Mutations in a minibinder against a DUF302 domain-containing protein

The target is a DUF302 domain-containing protein from Pseudomonadota.

Target sequence: MLETTTRLDPETAVERLKQAIEAQGLKLVSHINGQANAAKIGVEVPTDQILEVFHPSYAVRVWQACKHAGIDIPLRIHVSGEGGVLCIRTRSAREVFKPWASPELDAIGAELDPKLQAILDTLEAA

Starting binder sequence: SIFDGVDEAALSEDQREELQFMIEFYNRWAARFGADPDDESNRESLEELDELMREILEDLLAQN

Predicted starting complex, target first:
Amino acid sequence: MLETTTRLDPETAVERLKQAIEAQGLKLVSHINGQANAAKIGVEVPTDQILEVFHPSYAVRVWQACKHAGIDIPLRIHVSGEGGVLCIRTRSAREVFKPWASPELDAIGAELDPKLQAILDTLEAA
Amino acid sequence: SIFDGVDEAALSEDQREELQFMIEFYNRWAARFGADPDDESNRESLEELDELMREILEDLLAQN
Repeated sequence: MLETTTRLDPETAVERLKQAIEAQGLKLVSHINGQANAAKIGVEVPTDQILEVFHPSYAVRVWQACKHAGIDIPLRIHVSGEGGVLCIRTRSAREVFKPWASPELDAIGAELDPKLQAILDTLEAA
Repeated sequence: SIFDGVDEAALSEDQREELQFMIEFYNRWAARFGADPDDESNRESLEELDELMREILEDLLAQN
């Protein structure tokens, strides 16, 4: 598990994460705002957001290496709020791919994990 | 579609199975990258996916 905390507000933290994803050469595949979705049905909850992150080249490499591992992609960064502190968490790509016992997936995980760590590190200075 | 014009009858059973997985994979990721068609980054991702998958398709077809 890769994780960090920040006292940034949710909107600023998510914007920094989006910029960091792009700076690492990755793509934001989707963005799910659980708080906003709950509000649509009249439910108030703390911030709960998911950023799905990958890239077409990594997706193709995963498929070529082990097509059934497609169930474990894209990678997900979770943003949750509690007590004025945001917790930013993602499973490392090595953890995600380990069950597949694939040397090629292990190599992809080794490439992705420094990028994931760099993305989270952008919030550390806040 | 990048799959237009593929003659499935000319493919081996193994090639047809691989093609089916390739089509399912492509459709899944094209839907995800195309979730916001007004987003330039999404359009760029779809273009890159098309380019990569076309190359793999050409390699598959060349195996015979």

All structures and outcomes here are model predictions, and none has been checked by experiment.

1. The binder mutations F25W+R28E+S41G were made together. F25 had rested on target A59, V60 and W63, R28 had hydrogen-bonded to the backbone of target G70 and I73, and S41 had grazed target K27. The mutant was predicted to be deleterious and could not be placed reliably. Tryptophan may have been too bulky, and glutamate cannot donate hydrogen bonds as arginine does, but the effects were not separable.

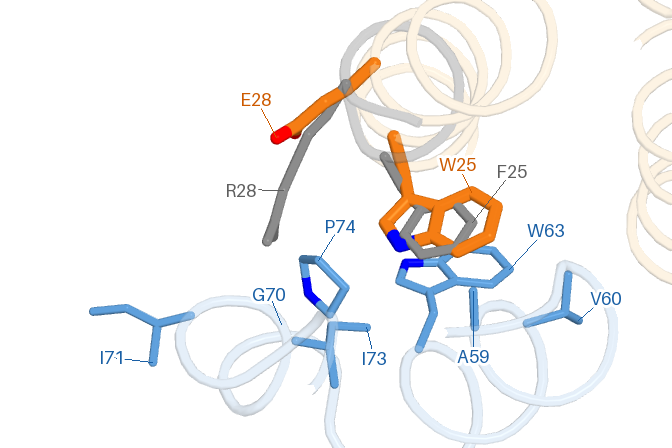
F25W and R28E near target A59, V60, W63, G70 and I73, with old side chains in gray, new ones in orange and target residues in blue. Each close-up shows one of several predicted models, with close polar atoms joined by dashes; the discussion ignores those that don't recur across predictions.

2. W29E replaced an indole lying against target V29, F54, A59, I73 and P74. It was predicted to destabilize the complex, and no dependable binding mode emerged. A carboxylate would probably cover this hydrophobic patch poorly and be costly to bury.

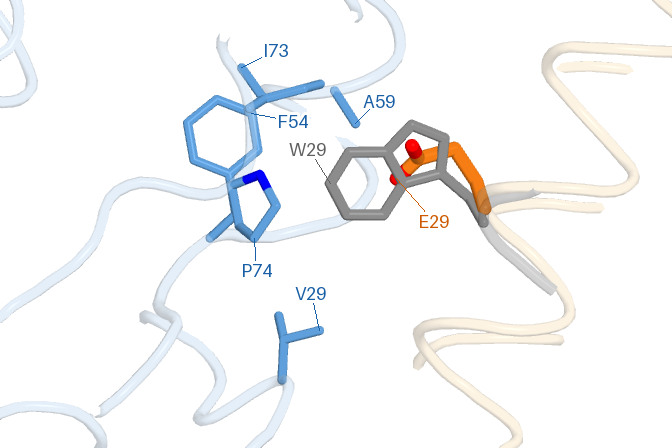
W29E beside target V29, F54, A59, I73 and P74.

3. M22Q+R28M+E44D altered the methionine on target W63, the arginine bonded to the target backbone and the glutamate paired with target K27. The combination was predicted to be severely damaging, leaving the binder's position uncertain. Each could have contributed: glutamine is more polar, methionine has no side-chain donor, and aspartate has less reach.

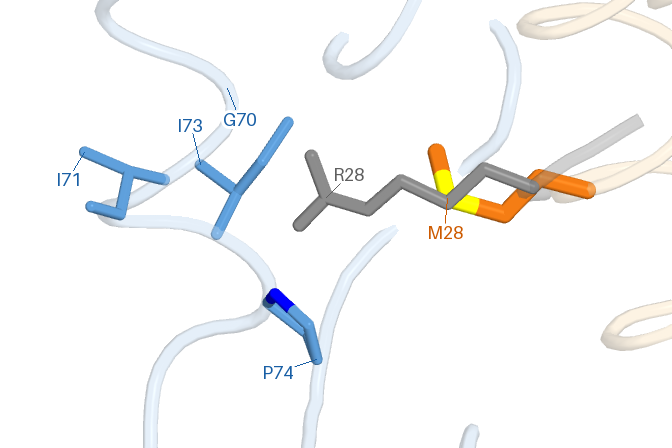
R28M near target G70, I71, I73 and P74.

4. S41T added a methyl group to a second-helix serine that only brushed target K27. The prediction was deleterious, with no trustworthy placement. So marginal a contact does not explain this, though a β-branched residue may suit the helix less well.

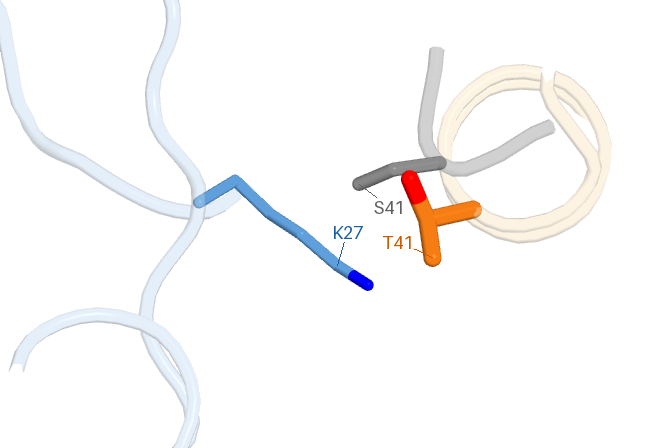
S41T beside target K27.

5. F21S removed a first-helix ring that had leaned on target K67 and H68. It was predicted to be strongly beneficial, and the mutant became the incumbent. S21 hydrogen-bonded to target W63, while binder I56 lost touch with target Q64. A small hydroxyl-bearing residue probably suited this spot better than a large nonpolar ring against polar side chains.

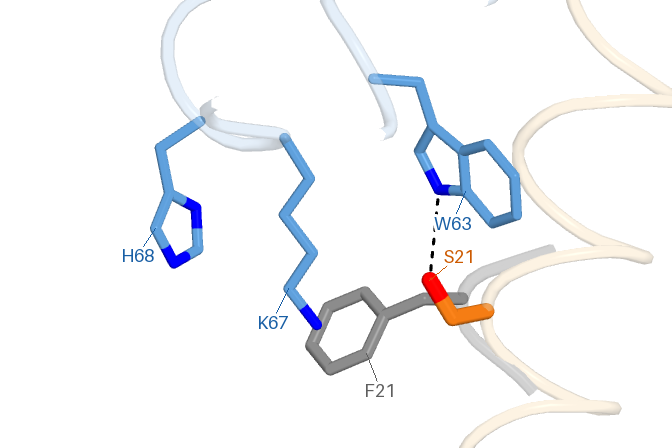
F21S with target W63, K67 and H68.

6. R32Y exchanged an arginine that lay on target V29 and P74. It was predicted to destabilize the complex relative to the incumbent. Y32 kept only V29, and binder F33 left target H55, although binder W29 gained target F54 and binder L49 gained target P56. In this background the ring apparently rearranged the packing without improving it.

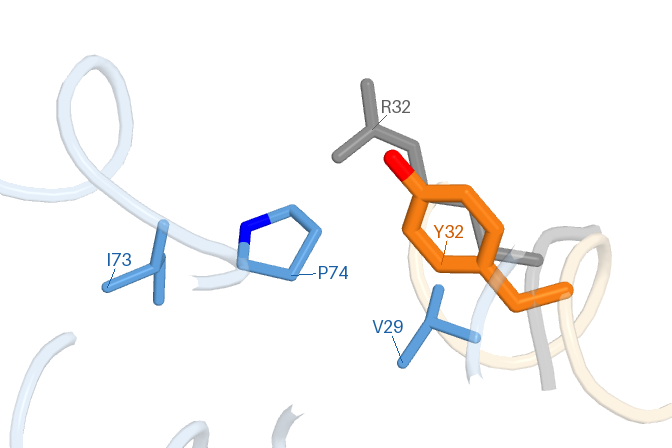
R32Y near target V29, I73 and P74.

7. S21F+R32Y+D50S changed the serine bonded to target W63, the arginine on target V29 and P74, and an aspartate with no lasting target contact. The mutant was predicted to be highly deleterious. F21 lay against target W63, K67 and H68, and Y32 retained both its partners, but the salt bridge from binder E44 to target K27 disappeared. Undoing F21S probably explained much of the decline, given that mutation's effect alone.

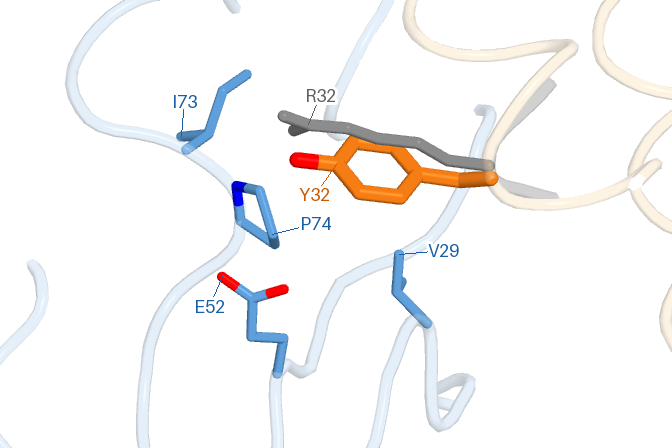
R32Y with target V29, E52, I73 and P74.

8. I2L+R32Y combined a change in a binder loop, which made no persistent target contact, with replacement of the arginine on target V29 and P74. This was predicted to be damaging. L2 stayed out of the interface and Y32 touched both V29 and P74. Binder F33 again lost target H55, so the pair behaved much like R32Y alone.

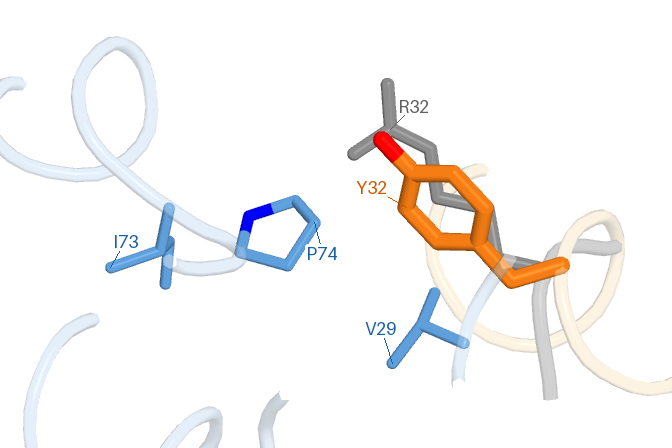
R32Y against target V29, I73 and P74.

9. E18Y+N42H changed one residue in each helix. E18 had scarcely reached target W63, and N42 had no regular partner on the target. The pair was predicted to stabilize the complex and was carried forward. Y18 packed against W63, H42 skimmed target L28 and V29, and binder E48 gained a salt bridge to target K27, though binder R28 lost its bond to target I73. Aromatic packing on the tryptophan is a plausible cause, but neither mutation was tried alone.

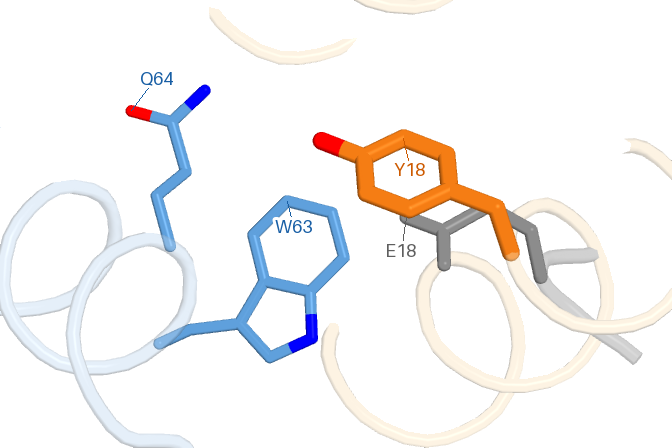
E18Y beside target W63 and Q64.

10. A31G+R32Y+S45A came next. A31 had no sustained target contact, and S45 lightly touched target K27 and P56. In this incumbent, R32 lay on target P74 and paired with target E52, but also sat near the like charge of target R76. The mutant was predicted to be advantageous and became the new incumbent. Y32 covered V29 and P74 of the target, A45 settled on K27 and P56, and G31 remained uninvolved. Binder R28 regained target I73, while binder E48 lost its salt bridge. Since R32Y had been unfavorable before, the gain may have come from the helix-friendly alanine at 45, from G31, or from a changed background in which losing the charge near R76 helped.

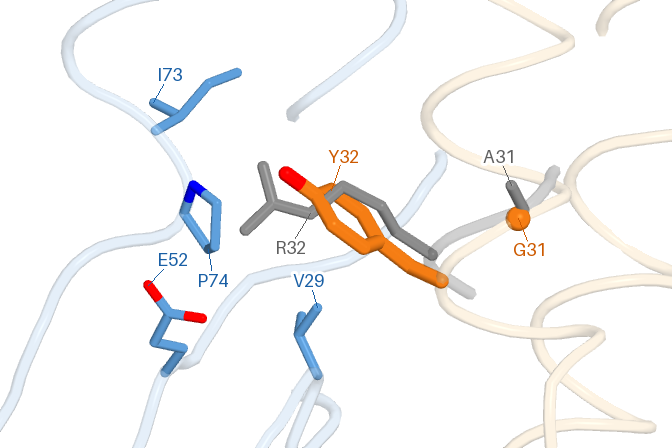
R32Y and A31G near target V29, E52, I73 and P74.

11. F25L+Y32N shrank two aromatics, one on target A59, V60 and W63, the other on target V29 and P74. The predicted effect was deleterious. L25 no longer reached A59, and N32 no longer reached P74. The smaller side chains probably left nonpolar surface uncovered, though either could have dominated.

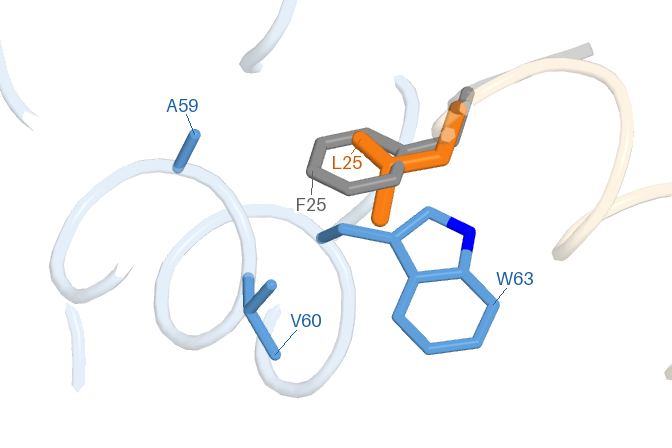
F25L with target A59, V60 and W63.

12. Y18W+F33M replaced the tyrosine on target W63 and the phenylalanine on target K27, V29 and P56. The mutant was predicted to destabilize the complex. W18 still met W63, but M33 lost V29. Binder W29 picked up target V29 and P56, while binder L52 left target V60. Flexible methionine may have filled the site less well than a ring, although W18 could also have been responsible.

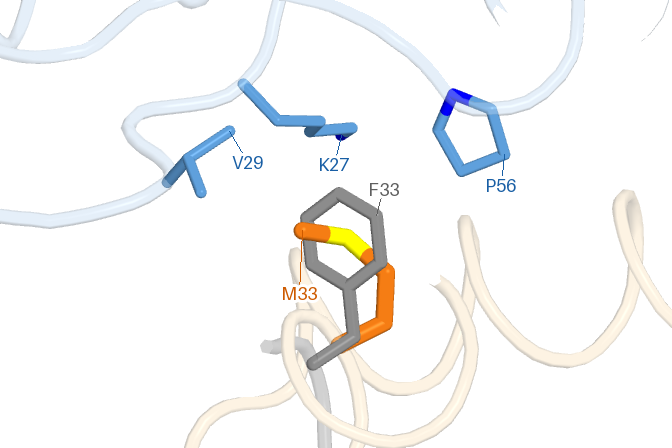
F33M beside target K27, V29 and P56.

13. E48Y replaced a second-helix glutamate that hydrogen-bonded to target H55. This single mutation was predicted to be very damaging, and the binder had no well-defined position. Tyrosine probably could not reproduce that bond, and its bulk or the loss of negative charge near target K27 may have added to the cost.

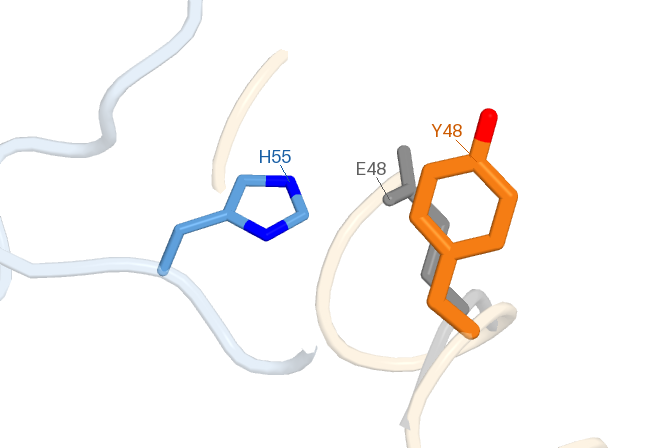
E48Y near target H55, with the mutant superimposed on the incumbent's pose.

14. F25G+F33Y+E48K altered the ring on target A59, V60 and W63, the ring on target K27, V29 and P56, and the partner of target H55. It was predicted to destabilize the complex greatly, and no reliable arrangement was found. Glycine would remove packing and loosen the helix, tyrosine would add a hydroxyl, and lysine would reverse a charge. Their separate contributions remained unknown.

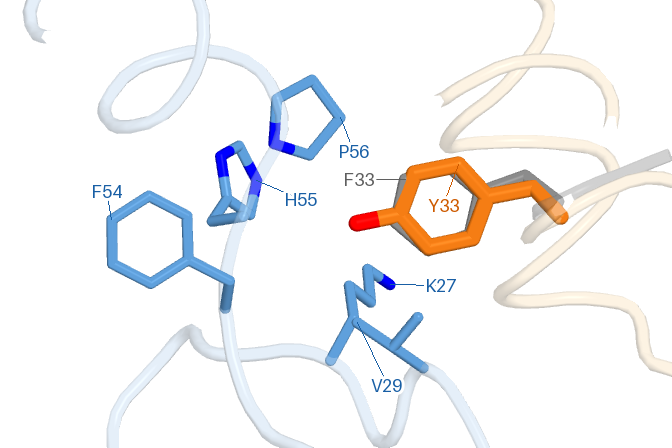
F33Y near target K27, V29, F54, H55 and P56, with the mutant overlaid on the incumbent's pose.

15. R28Y+F33Y put tyrosines in place of the arginine bonded to the backbone of target G70 and I73 and the phenylalanine on target K27, V29 and P56. The prediction was strongly deleterious. Y28 lost those hydrogen bonds and merely grazed target I73 and P74, while Y33 kept V29 and P56 but lost K27. The missing backbone bonds seemed the likelier cause, though F33Y was never isolated.

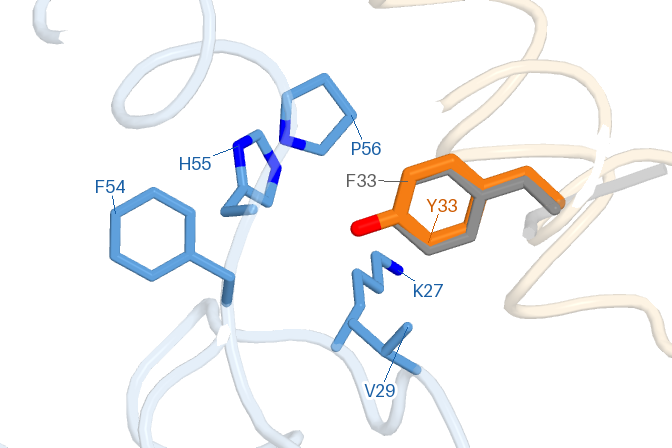
F33Y with target K27, V29, F54, H55 and P56.

16. M22F+R28N+H42W changed the methionine on target W63, the arginine bonded to target G70 and I73, and a histidine that by now hydrogen-bonded to the backbone of target L28. The mutant was predicted to be severely damaging and could not be positioned with confidence. Asparagine was probably too short to replace arginine, and either larger ring may have crowded its site.

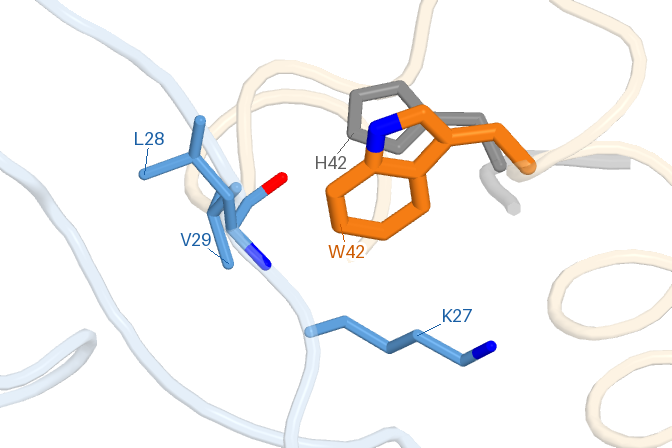
H42W near target K27, L28 and V29, with the mutant superimposed on the incumbent's pose.

The best design was mutant 10, which carried E18Y+F21S+A31G+R32Y+N42H+S45A. It had a confidently modelled interface and was predicted to be a large improvement on the start.

Final binder sequence: SIFDGVDEAALSEDQREYLQSMIEFYNRWAGYFGADPDDESHREALEELDELMREILEDLLAQN

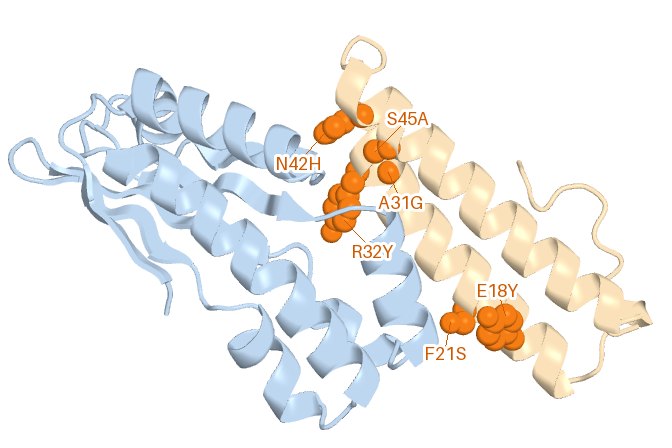
The final complex, with the target in pale blue, the binder in pale orange and side chains that differ from the start as orange spheres.

The predictions favor an aromatic face on the binder's first helix: F25 on target A59, V60 and W63, W29 on target F54, A59, I73 and P74, and F33 on target K27, V29 and P56. Around target W63 they favor a small polar residue at binder 21, the clearest single gain, with Y18, M22 and I56 packing nearby. Binder A45, L49 and L52 provide nonpolar cover for target P56. Tyrosine at binder 32 was favored only in combination with other changes.

The favored polar contacts run from binder R28 to the backbone of target G70 and I73, from H42 to the backbone of target L28, from E48 to target H55, and from S41 and E44 to target K27. The single mutants argue against phenylalanine at binder 21, glutamate at 29, threonine at 41 and tyrosine at 48. Replacing binder F25, R28 or F33 was also consistently disfavored, although those mutations were only ever made alongside others.